# Shaping a minibinder for an anti-sigma factor antagonist

The target, an anti-sigma factor antagonist from Xylanibacillus composti: MKQVKFQVRTEETEQKITIVAEGELDLSTAPKLTEVIGQSVGRTDKLLEMDLGALQYIDSTGLGVMISMLKERDRLNAGVAISNIPPKIKRLFDITGVSRFLGGSRQ

The starting binder, 68 residues long: QREIVDELFRESRRFVRRELGENPEAAEVFERMIDRAEERFDSGEISSASPFSFFLSLLRLLLLFLRQ

The two are predicted to dock like this:
């Protein structure tokens, strides 16, 4: 059975839209995440959450997509959150300085 | 044009090693990003336009790191 490289899906409730990212988010897979974000980022009536619980890896391209989403939601004055950041990913955020840009993610 | 991309990968590594040498954890993180991106580019899974997007994103992340 073929190993899953990257998957993204959307879950929606009346209160929020959750984008669930799984696997490796890099220059080859970031376009898929950009597409999914584009379908949701303008939904200002709901909180937009990105769940990183199953994320294995992220590079500068993936971080750029995530930061762009955060900036766009801020521009729209709409709620946004990054959740379930795995320890290895959190360490990468801390080392690169991305954690401070996220605002809502503190450890 | 591929030669330019190859040179950008090489120069990016050189820059990271030189500028982040005093922070080996950060250097390792950035070098891994460069290595993985080059691997994906060499495998043909991405278009020729995507490498430039990667380098721009990498530059922005480096500037974020260095301005702290």

The site combines nonpolar target residues (L27, L63, L92, I95, V98) with Y57, S60, T96 and the acidic pair E24 and D26. The binder covers it mainly with helices 2 and 3. Every structure and change in binding described here comes from computation, not measurement.

Each design makes one or two swaps in the parent sequence, the best binder so far.

## Helix 3 against target S60

Q: Binder S57, in helix 3, rests against target S60. What does S to L at position 57 do?

A: It is predicted to be deleterious and is dropped. Leucine reaches target S60 and T61, while binder L58 loses its backbone hydrogen bond to target S60. These contacts alone do not settle the cause.

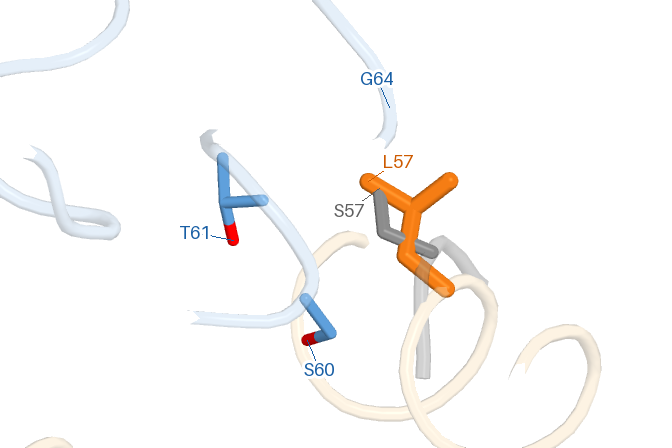
S to L at position 57 beside target S60, T61 and G64, with the old side chain gray, the new orange and target residues blue. In every panel, a dashed line is a polar contact in that particular model; the text goes by what most predictions agree on, which may be fewer bonds.

Q: One turn along, binder L61 touches target S60, L63 and T96. What about L to K at position 61?

A: The prediction is strongly deleterious, and the binder can no longer be placed reliably. Burying a charge in this largely nonpolar spot is probably costly.

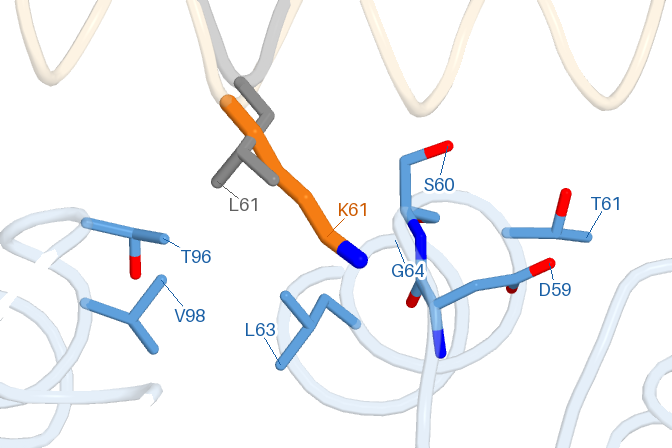
L to K at position 61, overlaid on the earlier pose, with target D59, S60, T61, L63, G64, T96 and V98.

## The target's L27 loop and its surroundings

Q: In the binder's loops, E22 has no lasting target contact, and I46 lies against target L27 and S28. What follows from E to K at position 22 with I to V at position 46?

A: The pair is predicted to be beneficial, and both swaps enter the parent sequence. Valine keeps the contact with target L27, while lysine finds no partner. A better loop fit or the altered charge might help, but neither swap is tested alone.

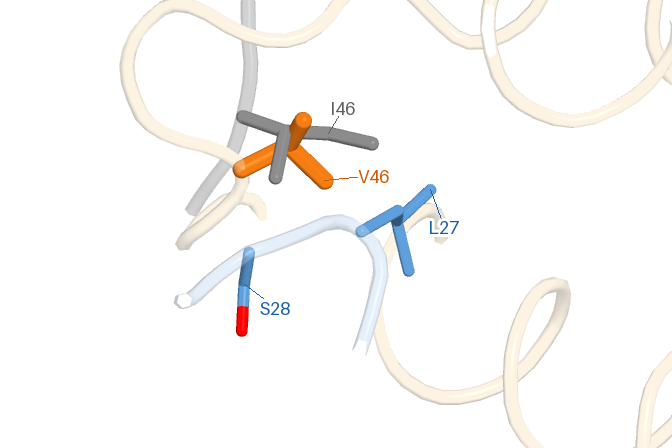
I to V at position 46, with target L27 and S28.

Q: Binder R40, in helix 2, forms salt bridges with target E24 and D26 and leans on L27. How does R to K at position 40 fare?

A: It comes out neutral in the prediction, so arginine stays. Lysine keeps target D26 and L27 and trades the E24 bridge for a hydrogen bond to S28, perhaps an even exchange.

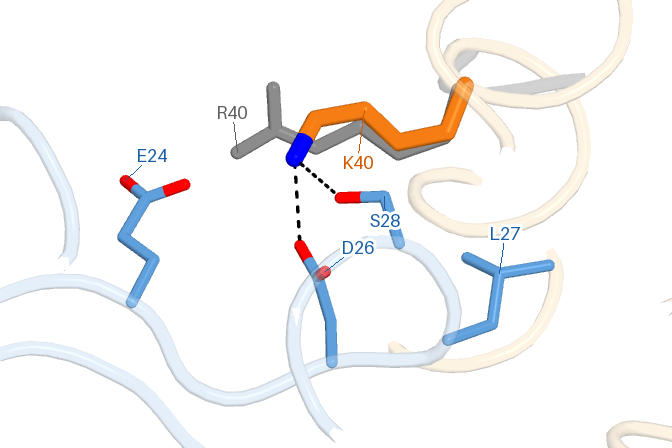
R to K at position 40, with target E24, D26, L27 and S28.

Q: Binder loop residue E45 grazes target S28, and binder L61 meets target S60, L63 and T96. What of E to K at position 45 with L to F at position 61?

A: This design is predicted to be strongly deleterious. Lysine still grazes target S28. Phenylalanine gains target G64, I67 and V98 but leaves T96, and binder L64 loses target V98. The ring may crowd the interface, though the charge reversal could share the blame.

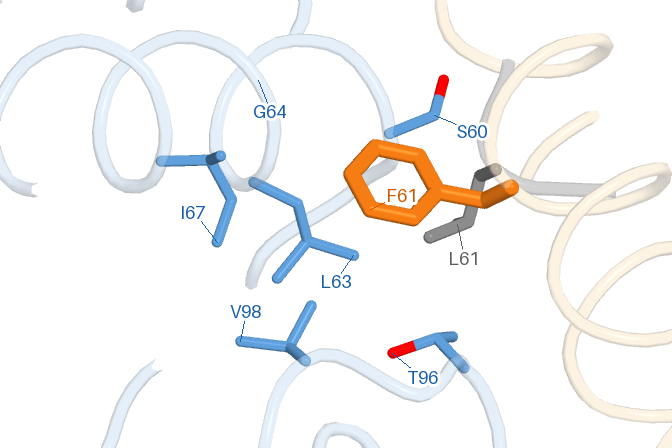
L to F at position 61, with target S60, L63, G64, I67, T96 and V98.

Q: In helix 2, binder A26 brushes target I95, and binder A37 sits against target L27. What happens with A to Y at position 26 and A to T at position 37?

A: A strongly deleterious effect is predicted. Tyrosine settles on target I95, but threonine only skims target L27 and D59. Binder V29 and R40 lose target L92 and L27, respectively. Either larger side chain could be wedging the helix away.

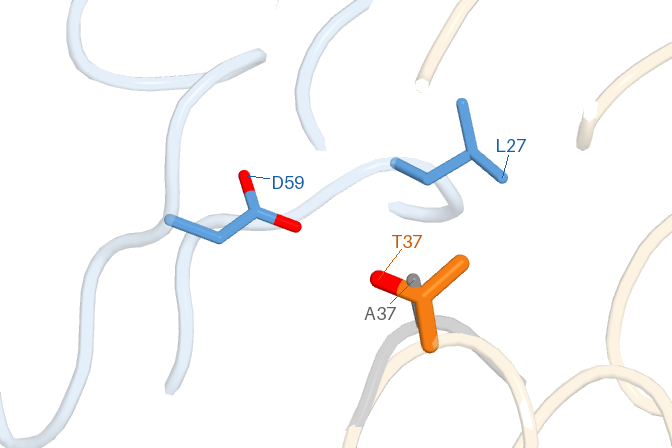
A to T at position 37, with target L27 and D59.

Q: Binder P51, in helix 3, makes no consistent target contact. What does P to V at position 51 do?

A: The swap is predicted to be beneficial and joins the parent sequence. Valine lightly touches target L27, and binder F54 gains a backbone hydrogen bond to target S60. Removing proline's backbone constraint may let the helix seat better.

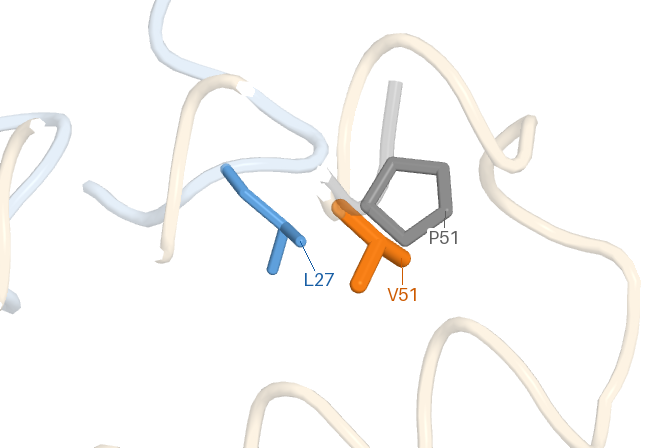
P to V at position 51, with target L27.

Q: Binder V5, in helix 1, has no regular target partner, while binder E45 now forms a salt bridge with target K5. How about V to A at position 5 with E to K at position 45?

A: Together they are predicted to be deleterious. Alanine stays out of contact, and lysine merely brushes target Q3 and S28. Binder R32 loses target Y57, binder L64 loses target G97, and binder F54 loses its hydrogen bond. The broken salt bridge is a plausible cause, though alanine could also loosen the binder's fold.

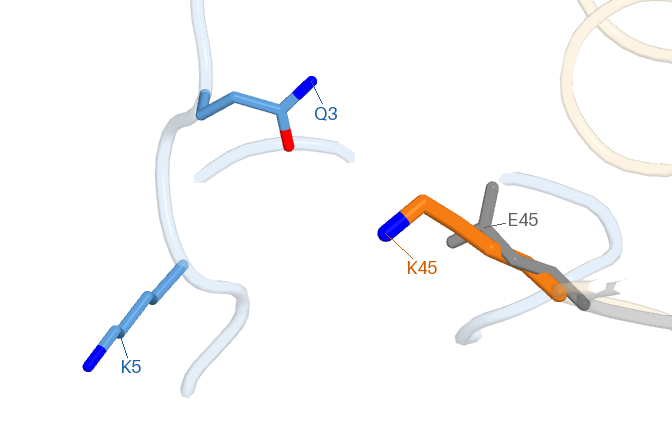
E to K at position 45, with target Q3 and K5.

Q: Neither binder E11 in helix 1 nor binder S53 in helix 3 steadily engages the target. What comes of E to Q at position 11 with S to H at position 53?

A: The predicted effect is neutral, and neither is kept. The new residues also lack target partners, which probably explains it.

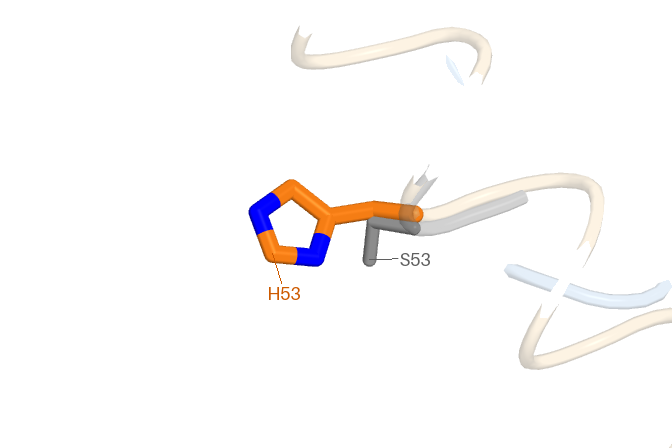
S to H at position 53, with no target residue near enough to draw.

## Target Y57, S60 and the acidic pair

Q: Binder R32, in helix 2, lies on target Y57 near the similarly charged K88, and binder S57 touches target S60. What about R to D at position 32 with S to L at position 57?

A: The combination is predicted to be neutral, leaving the parent sequence unchanged. Aspartate scarcely reaches target Y57, while leucine contacts target S60 and T61. This design alone cannot distinguish two small effects from two that cancel.

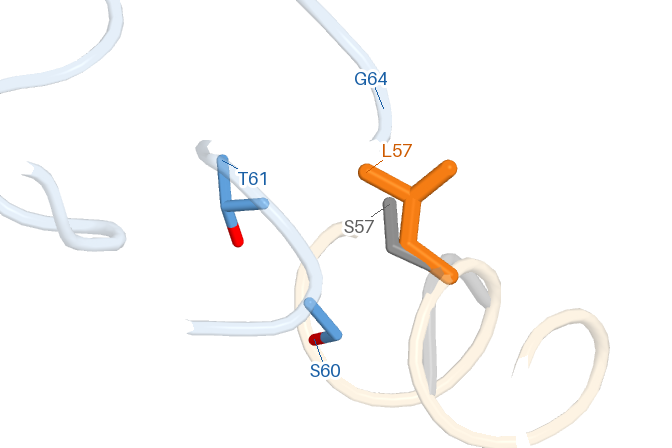
S to L at position 57, with target S60, T61 and G64.

Q: Binder R40 still engages target E24, D26 and L27, now with target K5 nearby. What does R to K at position 40 do in this setting?

A: Again the prediction is neutral. Lysine bridges to target D26 and hydrogen-bonds to S28. That bond and less repulsion from target K5 may offset the lost contacts.

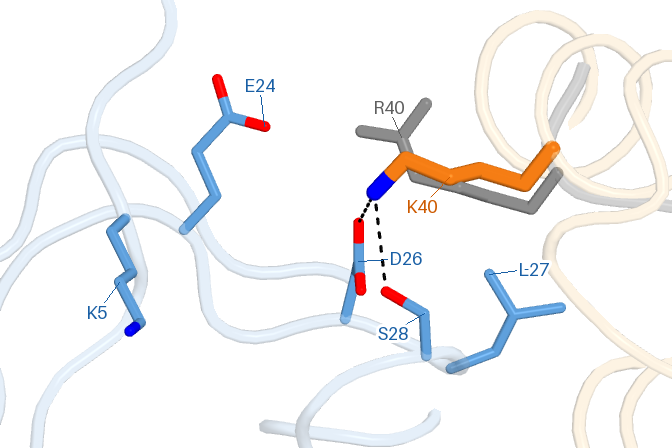
R to K at position 40, with target K5, E24, D26, L27 and S28.

Q: With binder S57 still against target S60, how does S to L at position 57 fare alone in the current parent sequence?

A: This time it is predicted to be neutral. Leucine adds target T61 and binder L58 loses its hydrogen bond, just as in the starting binder. The swap's cost seems to depend on the surrounding sequence in a way these contacts do not explain.

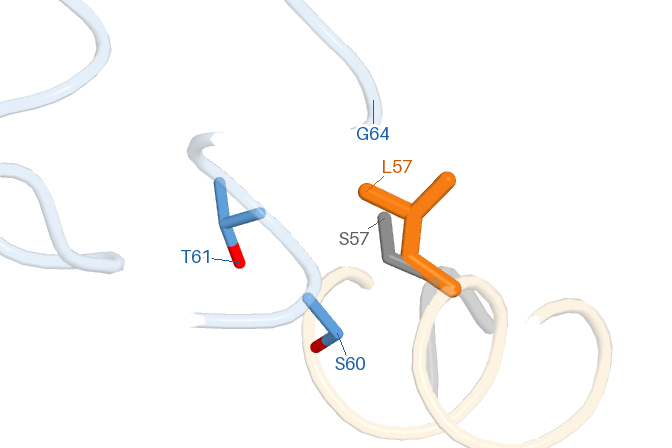
S to L at position 57, beside target S60, T61 and G64.

Q: And R to D at position 32 alone, replacing the arginine beside target Y57 and K88?

A: This too is predicted to be neutral. Aspartate keeps only a faint touch on target Y57, but relief from repulsion by target K88 may compensate.

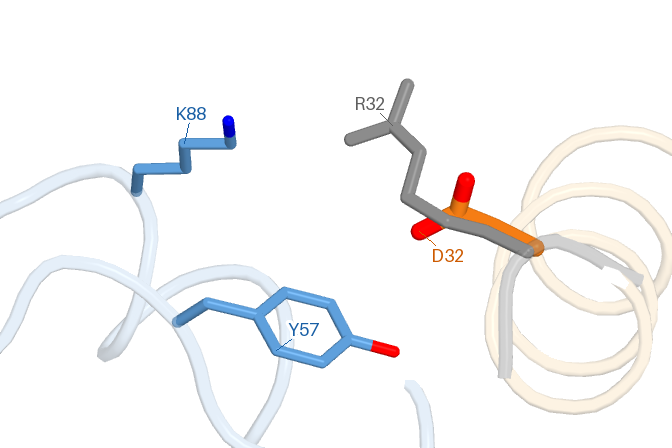
R to D at position 32, with target Y57 and K88.

## The patches at target T96 and L27

Q: Binder F65, late in helix 3, presses on target T96. What follows from F to D at position 65?

A: The swap is predicted to be strongly deleterious. Aspartate only grazes target T96 and R100. Binder L61 loses target T96, binder R32 loses target Y57, and binder L58 loses its hydrogen bond. The large nonpolar ring probably steadies this end of the interface as a small charged group cannot.

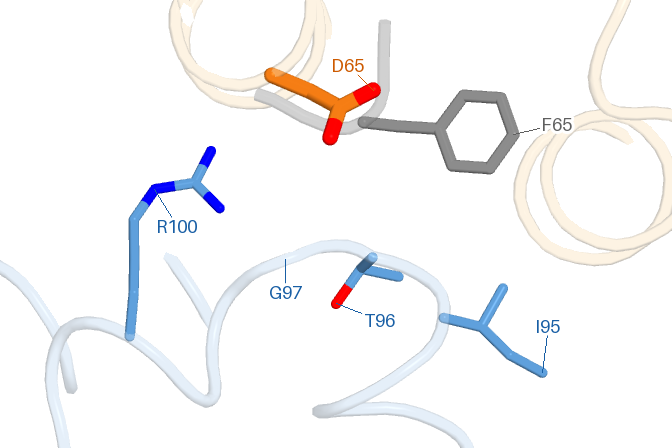
F to D at position 65, with target I95, T96, G97 and R100.

Q: Binder R40 contacts target E24, D26 and L27, whereas binder L59, in helix 3, has no persistent target contact. What of R to K at position 40 with L to A at position 59?

A: Neutral is the prediction, and neither swap is adopted. Lysine again holds target D26 and S28, apparently an adequate substitute, and alanine remains off the interface.

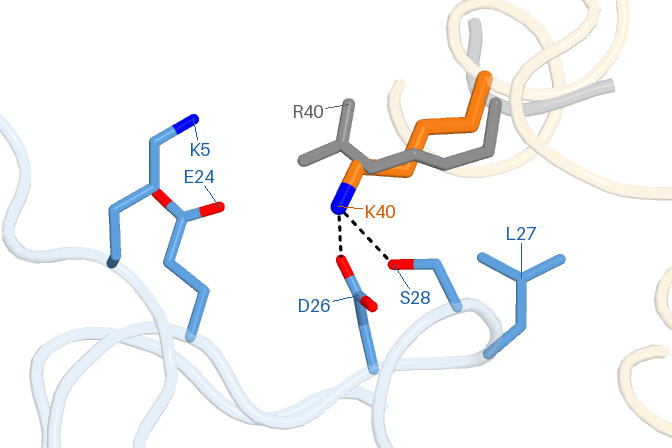
R to K at position 40, beside target K5, E24, D26, L27 and S28.

Q: Binder A37 touches target L27. What does A to F at position 37 do?

A: It is predicted to be strongly deleterious. The ring finds no stable target contact, and binder F30, R32 and R40 lose target T96, Y57 and L27, respectively. Binder S50 gains target L27, and binder S57 hydrogen-bonds to target S60 and T61. This rearrangement suggests that extra bulk displaces helix 2.

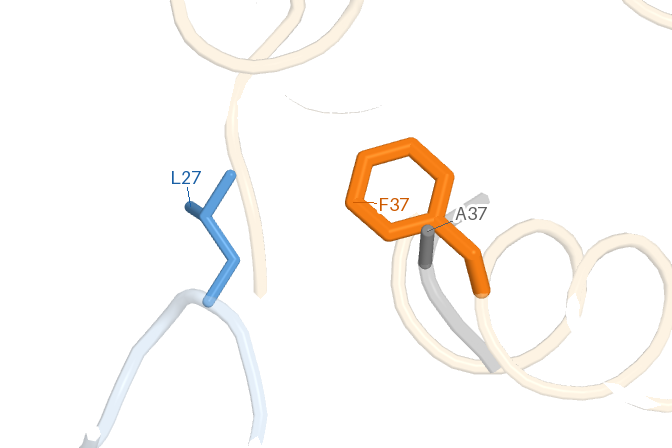
A to F at position 37, with target L27.

Q: Binder E45 pairs with target K5, and binder F65 rests on target T96. How does E to K at position 45 fare with F to I at position 65?

A: The design is predicted to be deleterious. Lysine has no steady partner, and isoleucine only skims target T96, G97, V98 and F101. Helix 2 contacts shift, with binder V29 moving from target I95 to T96, and binder F54 loses its hydrogen bond. Both the missing salt bridge and looser packing may contribute.

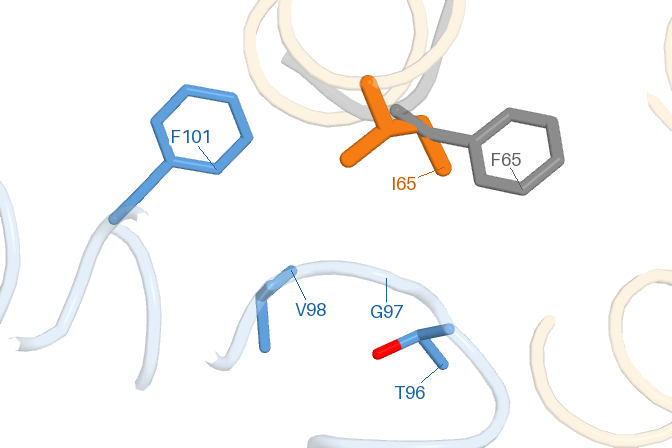
F to I at position 65, the old binder overlaid on the new pose, with target T96, G97, V98 and F101.

## The whole interface

The best design overall: QREIVDELFRESRRFVRRELGKNPEAAEVFERMIDRAEERFDSGEVSSASVFSFFLSLLRLLLLFLRQ

It carries E to K at position 22, I to V at position 46 and P to V at position 51. Together these swaps are predicted to be strongly beneficial relative to the start.

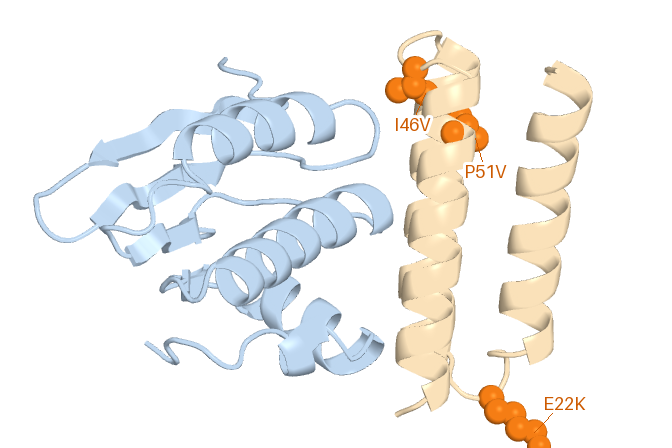
The final complex, with the target pale blue, the binder pale orange and side chains that differ from the start as orange spheres.

The predictions favor keeping the binder's nonpolar centre: leucine at 61 against target S60, L63 and T96, phenylalanine at 65 on target T96, and a small alanine at 37 against target L27. Binder V29, F30, M33, F54, L58 and L64 complete that surface, though no swap tests them.

At the rim, they favor a positive side chain at 40, arginine or lysine, facing target D26, and probably glutamate at 45 facing target K5. Position 32 tolerates aspartate. The predicted gains come from the periphery: valine at 51, and valine at 46 together with lysine at 22.

They argue against charge at 61 or 65 and bulk at 37. Phenylalanine at 61, isoleucine at 65, tyrosine at 26 and lysine at 45 are also suspect, although each appears only alongside another swap.